Scientist: The target is a tetratricopeptide (TPR) repeat protein from Pseudomonas: MTDPFIEIHELLRGKDYETAFNRLYNKNTNSISEEFKEDYNHAWYIIGDIFFKSSNYEMAIHSFKKALESRIDDIEAYRALANSYSAIGAPEKSCEQLNTALQFSPNDPILNYNLGNAFFDIGDYKKAIKAYEKVPHDQGEIYTLAQENIKRSKDLVS

The starting minibinder is: MFLPRWQRERRRKARAALRALNKKYREKVESGKATEEIKDEVIGIAAALQSAAQSGNYDVEVEYDEDGGIKAITITPVDEDEEEE

The predicted pose of the binder on its target:
């Protein structure tokens, strides 16, 4: 009864990203190591997170897309992909990923907040306001941030 | 939360259908047969199955072909009131 990701998660807690990556990815085959074949989605997601934390957003994008090929309903991967697109200044692609994720979870406060940020970066402040308004008031800090950004967006519409 | 057995069984069927759909889609990607049209269709079906898995208010039936692939998925709403009879 061995979960191959136990050691990977321990390496990540210790911030040993290089060892984690070399275990997950087989450079000789340019593919996920066979040890992790039972969950390619999780393996690719971890690789994407490693690249994202290293500010290698192009490789993060590639990795999160590969994760989605294994699990097309992976909301966390859509969100991470959207964040990666935002980091490289591609807010339209970020919106696309967030809208897809919202098909699976329409009321997710983090997705709606991130969608607001993507519309704000595009300069569509009316759509940003509509997205931020979908963050419920019982969400604490996310609600406060959404309300602040609604105010900023309203100032920019005018 | 305590759920009736039939509602828990509907949710399990929906989750299993979602796993099977993902496996089939991944196979199409690996074979180079996953077009954007196929991807969009699979996303739509996956979203419906996710909704069914969360609510238990849908009866999900999956028809498989002899290769174990999905031939048809039928998602039918069920009354929110207890089923009568």
């Amino acid at each position: 009864m061995t979960d191959p990701f136990i050691e990977i998660h321990e390496l990540l807690r210790g911030k040993d990203y290089e060892t984690a990556f070399n275990r997950l990815y087989n450079k000789n085959t340019n593919s996920i190591s066979e040890e992790f074949k039972e969950d390619y989605n999780h393996a690719w997601y971890i690789i994407g997170d490693i690249f994202f934390k290293s500010s290698n957003y192009e490789m993060a994008i590639h990795s999160f897309k590969k994760a989605l090929e294994s699990r097309i309903d992976d909301i966390e991967a859509y969100r991470a992909l959207a964040n990666s697109y935002s980091a490289i200044g591609a807010p339209e692609k970020s919106c696309e990923q967030l809208n897809t994720a919202l098909q699976f979870s329409p009321n997710d406060p983090i997705l709606n907040y991130n969608l607001g940020n993507a519309f704000f970066d595009i300069g569509d402040y009316k759509k940003a306001i509509k997205a931020y308004e979908k963050v419920p008031h019982d969400q604490g800090e996310i609600y406060t941030l959404a309300q602040e950004n609604i105010k900023r967006s309203k100032d920019l519409v005018s | 939360m305590f759920l009736p057995r039939w509602q828990r069984e509907r949710r399990r069927k929906a989750r299993a259908a979602l796993r099977a759909l993902n496996k089939k889609y991944r196979e199409k990607v690996e074979s180079g047969k996953a077009t954007e049209e196929i991807k969009d269709e699979v996303i739509g079906i996956a979203a419906a199955l996710q909704s069914a898995a969360q609510s238990g208010n849908y009866d999900v039936e999956v028809e498989y072909d002899e290769d174990g692939g999905i031939k048809a998925i039928t998602i039918t709403p069920v009354d929110e009131d207890e089923e009568e009879e």

Colleague: All the structures and binding outcomes we discuss are computed predictions, not measurements.

Scientist: I need a binder at least as good as the start. Does R26M/A46D clear that bar? Binder Arg26, on helix 1, rests against target Ser70, and Ala46, on helix 2, against target Phe104.

Colleague: No, it is predicted to fall far short, with no reliable bound arrangement. Burying aspartate against an aromatic ring is probably costly, though either mutation could be responsible.

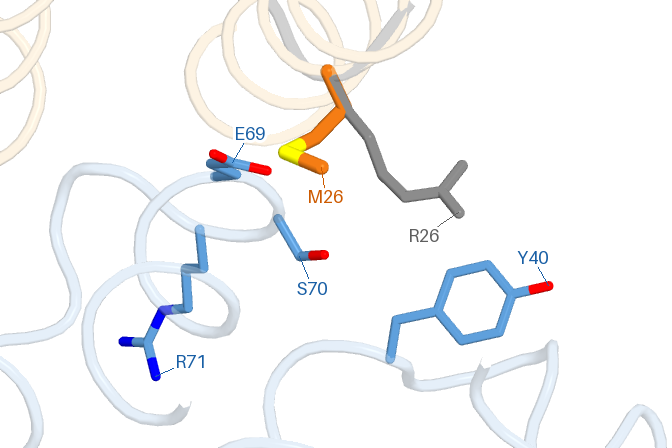
R26M is overlaid on the parent's pose near target Glu69, Ser70 and Arg71, with the old side chain gray, the new one orange and target residues blue. Throughout, dashed lines are the polar contacts of just the one model drawn; the text counts only contacts that most of the models share.

Scientist: Is R26I/I43L likely to make the binder stickier? Besides the Ser70 contact, it changes binder Ile43, which sits on helix 2 against target Ile72, Thr100 and Phe104.

Colleague: No, likely much less sticky, and its placement is uncertain. Leucine is just as greasy but branches differently, so shape may matter here, unless losing Arg26 explains the drop.

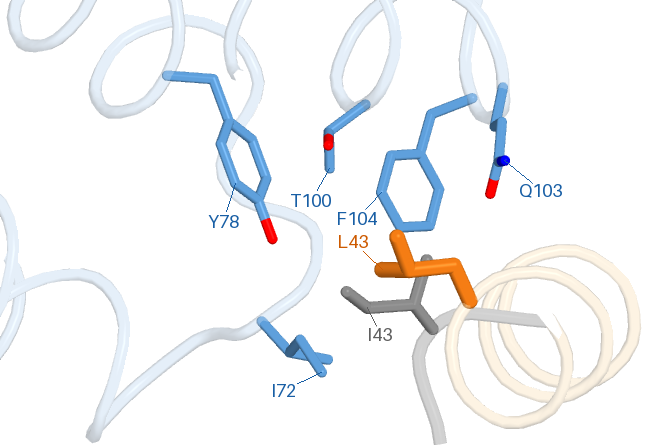
I43L is shown among target Ile72, Thr100 and Phe104.

Scientist: How would you describe the impact of Y25R/R26Y? These helix 1 neighbours touch target Ile72 and Ser70, respectively.

Colleague: Strongly negative, most likely. No dependable complex emerges. Swapping them preserves composition, which suggests that the exact location of the ring, the charge or both matters.

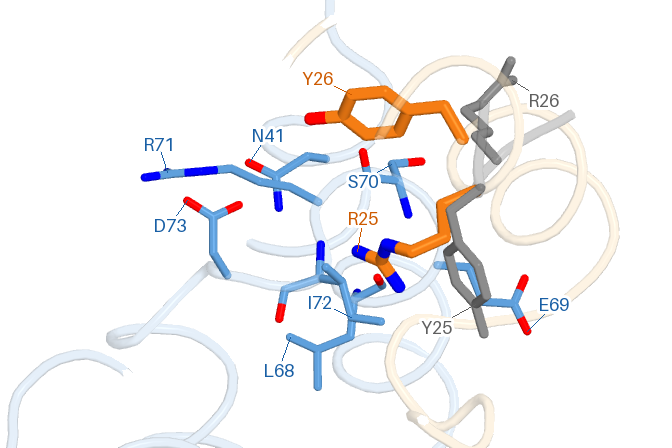
Y25R/R26Y is overlaid on the parent's pose near target Glu69, Ser70 and Ile72.

Scientist: Is the interaction likely to be reinforced by Y25E alone, replacing the ring that lies on target Ile72?

Colleague: No, it is predicted to be badly undermined, leaving the contacts unclear. Glutamate probably covers isoleucine poorly and may repel nearby target Glu69.

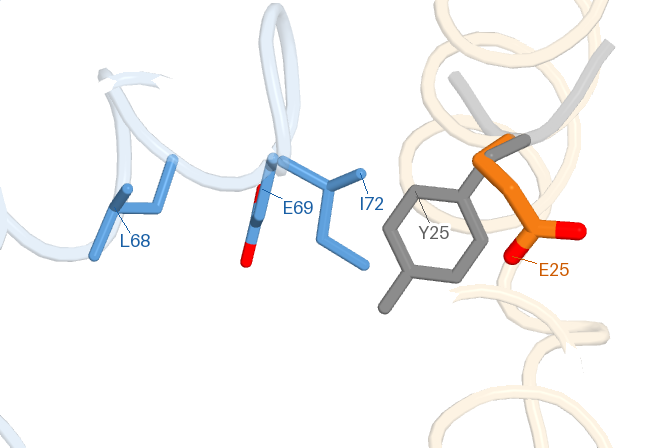
Y25E is overlaid on the parent's pose beside target Leu68, Glu69 and Ile72.

Scientist: Suppose the parent sequence acquires R26E/I43M, changing the residues on target Ser70 and the Ile72, Thr100 and Phe104 patch. Which way would binding move?

Colleague: Downward, most likely, though less steeply than with the earlier variants. Without a trustworthy pose, contacts can't explain that difference or separate the charge reversal from methionine's extra flexibility.

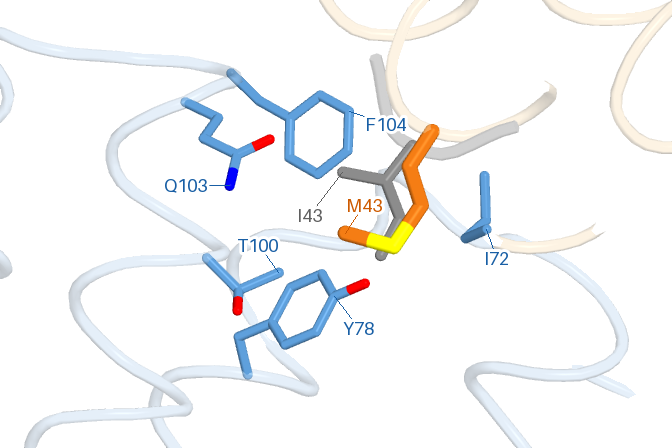
I43M is shown among target Ile72, Thr100 and Phe104.

Scientist: Does I43M/A46K at least match the parent sequence? Both original residues lean on target Phe104.

Colleague: No, it is predicted to fall well short, with no convincing docked position. Like aspartate earlier, lysine brings charge and bulk to position 46, which may not suit that ring, but methionine could share the blame.

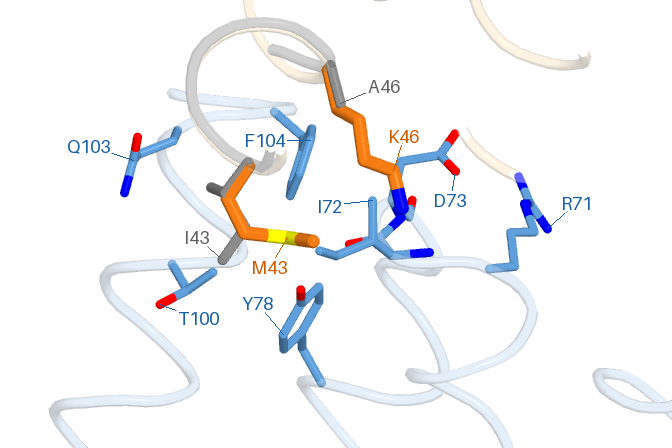
I43M/A46K is overlaid on the parent's pose near target Ile72, Asp73 and Phe104.

Scientist: Would Y25T/R26Q, at the contacts with target Ile72 and Ser70, make the binder stickier?

Colleague: No, it is expected to be far less sticky, and the binding mode is unresolved. Threonine may be too short to replace the ring, while glutamine removes a positive charge near target Glu69.

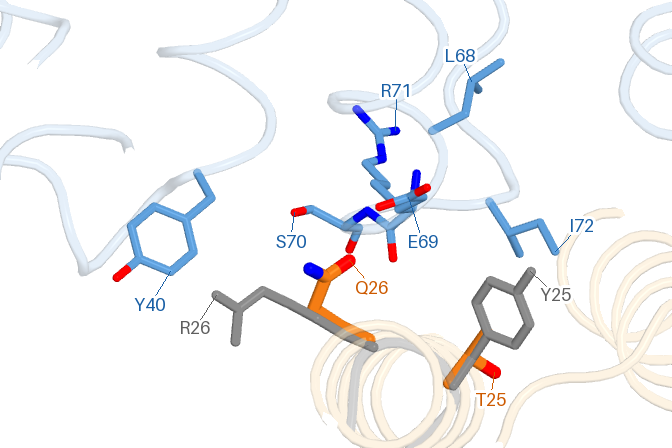
Y25T/R26Q is overlaid on the parent's pose near target Glu69, Ser70 and Ile72.

Scientist: What is the impact of Q50H? Binder Gln50, on helix 2, only grazes target Asp73 and Phe104.

Colleague: Positive, by the prediction. His50 packs against both and hydrogen-bonds to Asp73. Its polar ring seems suited to a spot where a carboxylate adjoins an aromatic side chain. This variant becomes the parent sequence.

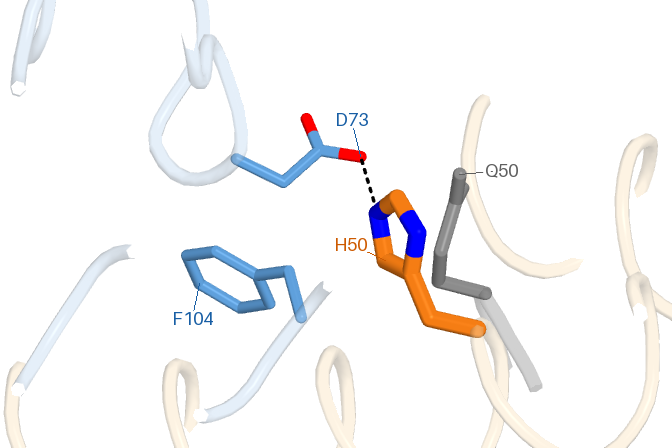
Q50H is shown with target Asp73 and Phe104.

Scientist: Would I43D/H50W reinforce the interaction? It replaces that histidine and the isoleucine touching target Ile72, Thr100 and Phe104.

Colleague: No, it likely undermines it severely, and no clear pose is predicted. Aspartate would put a charge into a largely nonpolar patch, and tryptophan may be too bulky to stand in for histidine.

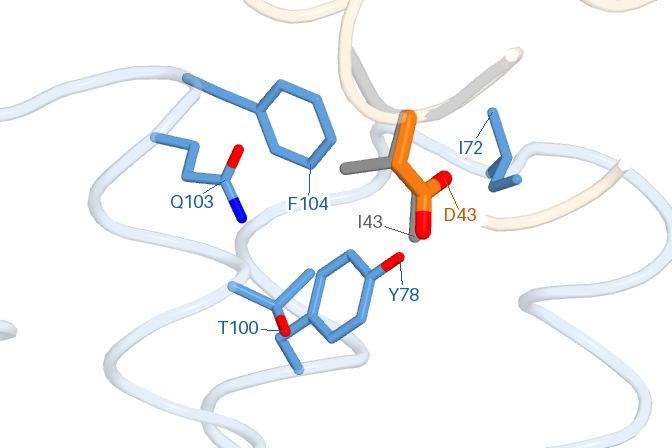
I43D is overlaid on the parent's pose among target Ile72, Thr100 and Phe104.

Scientist: Where would binding move with N22Q/V42W? Binder Asn22, on helix 1, touches target Arg71 and hydrogen-bonds to Asp73 and the Ile72 backbone. Binder Val42, on helix 2, meets Ile72.

Colleague: Sharply downward, most likely, with no reliable placement. Glutamine's extra carbon could misalign those hydrogen bonds, or tryptophan could crowd Ile72.

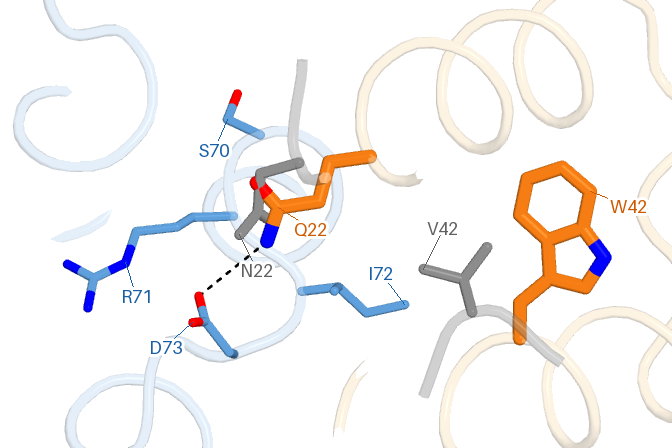
N22Q/V42W is shown with target Arg71, Ile72 and Asp73.

Scientist: Does A47G/H50F clear the bar set by the parent sequence? Binder Ala47 contacts target Gln103 and Phe104, while His50 bridges target Asp73 and Phe104.

Colleague: No, the prediction puts it far below. Phe50 touches target Asp73, Ile75 and Phe104 but cannot make the hydrogen bond. Gly47 hardly reaches its partners, and binder Ile43 loses Phe104. Both thinner packing and the missing bond may contribute.

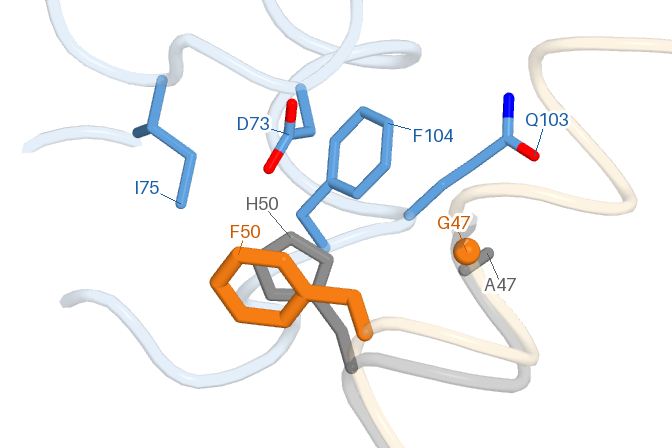
A47G/H50F is shown with target Asp73, Ile75, Gln103 and Phe104.

Scientist: Is R19Y/V42I likely to make it stickier? Binder Arg19, on helix 1, has no consistent target contact, and Val42 rests on target Ile72.

Colleague: Yes, it is predicted to be stickier, so both mutations join Q50H in the parent sequence. Tyr19 finds no lasting partner, Ile42 stays on Ile72, and binder Tyr25 gains contact with target Glu69. Isoleucine's extra carbon may improve the fit, but its contribution isn't isolated.

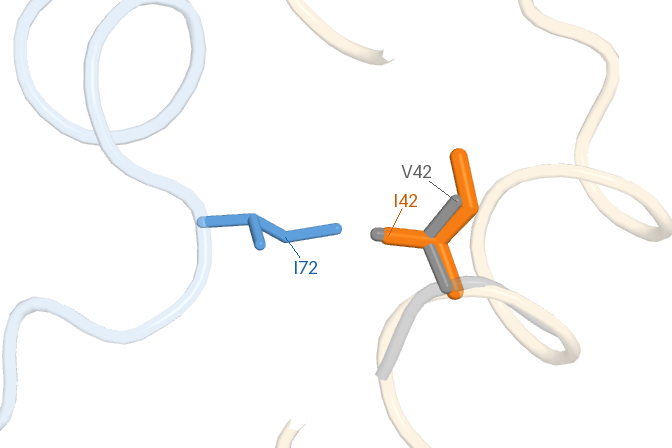
V42I is shown beside target Ile72.

Scientist: How would you describe the impact of W6K/A47V? Binder Trp6, on helix 1, makes no regular contact, while Ala47 meets target Gln103 and Phe104.

Colleague: Positive, as modelled, and both carry forward. Val47 keeps the same partners, perhaps filling the space better, and Lys6 has no stable contact. Binder Leu18 regains a contact with target Asp73 that it had at the start, while His50 loses both its packing and its hydrogen bond there. The contacts don't settle which mutation helps.

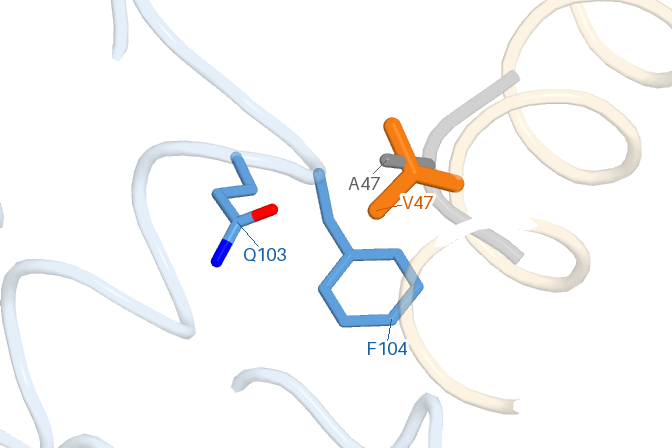
A47V is shown with target Gln103 and Phe104.

Scientist: Is the interaction reinforced by L18H, changing that helix 1 leucine on target Asp73?

Colleague: No, it is predicted to be greatly weakened, with no dependable pose. Histidine can pair with aspartate in principle, but a rigid polar ring may fit poorly here.

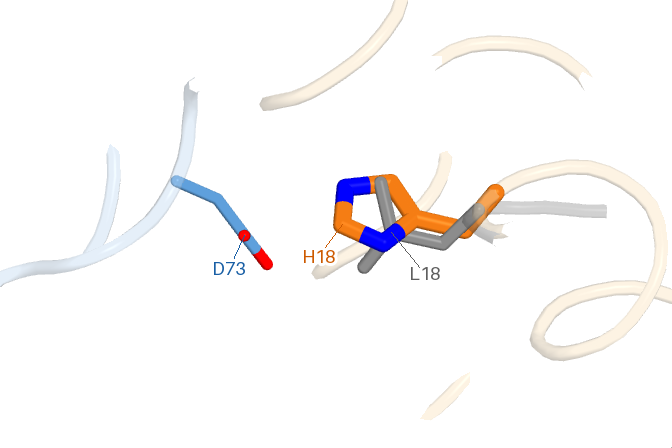
L18H is shown beside target Asp73.

Scientist: If the parent sequence instead acquires L18M at that same contact, which way would binding move?

Colleague: Probably nowhere; the prediction stays about flat. Met18 also lies against target Asp73, suggesting that a similarly sized nonpolar chain suffices. The parent sequence keeps leucine.

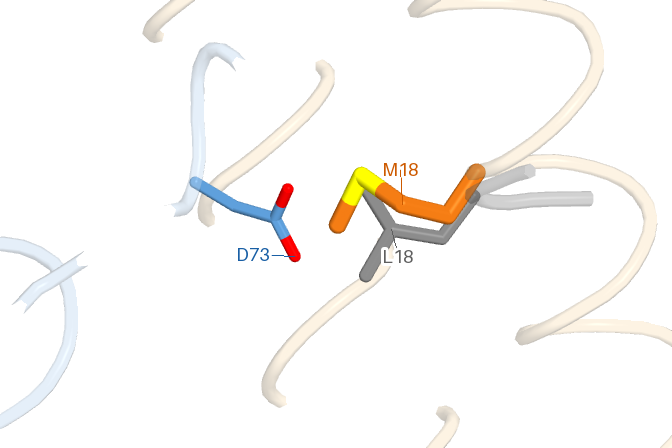
L18M is shown beside target Asp73.

Scientist: Is Y25K at least as good as the parent sequence? Binder Tyr25 now touches target Glu69 and Ile72.

Colleague: No, it is predicted to fall far short and can't be placed with confidence. Lysine might attract Glu69, yet both charges fare badly at position 25, so losing the ring's broad packing surface is the likelier cause.

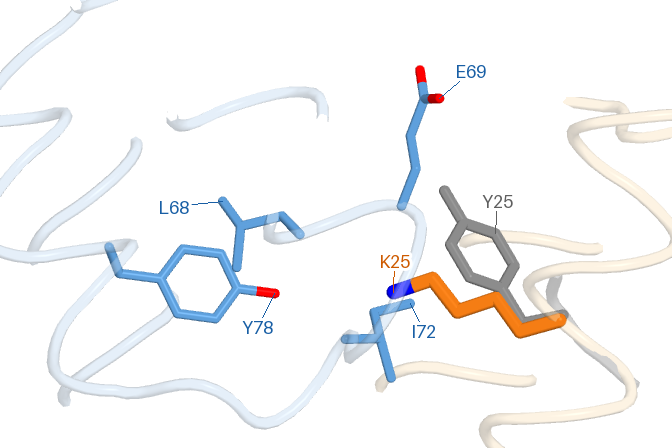
Y25K is overlaid on the parent's pose near target Glu69, Ile72 and Tyr78.

Scientist: Which design is best overall?

Colleague: The one carrying W6K/R19Y/V42I/A47V/Q50H. It is predicted to bind far better than the start, with a confidently modelled interface: MFLPRKQRERRRKARAALYALNKKYREKVESGKATEEIKDEIIGIAVALHSAAQSGNYDVEVEYDEDGGIKAITITPVDEDEEEE

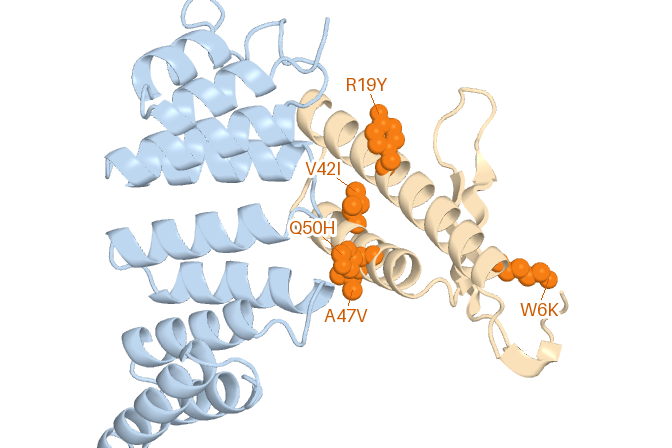
The final complex shows the target in pale blue and the binder in pale orange, with side chains that differ from the start as orange spheres.

Scientist: What does this target want from a binder?

Colleague: The predictions favor two helices covering target Ile72, in a loop, and Phe104, on a helix. On binder helix 1, they favor a nonpolar leucine or methionine at 18, Asn22 hydrogen-bonding to the loop, and an aromatic Tyr25, which joins Val29 against target Glu69. Arg26 hydrogen-bonds to the target's Ser70 backbone in the final design and seems worth keeping, though it is never mutated alone.

On helix 2, they favor compact nonpolar residues: Ile42 and Ile43 on target Ile72, and Ile43, Ala46 and Val47 around target Phe104. That evidence comes from paired mutations. Histidine at 50 helps on its own, although its hydrogen bond appears dispensable in the final design, where only its Phe104 contact remains.

The predictions argue against charge at 25 and histidine at 18. More tentatively, they disfavor charge at 43 or 46, glycine at 47, a longer side chain at 22, and large hydrophobic rings at 42 or 50.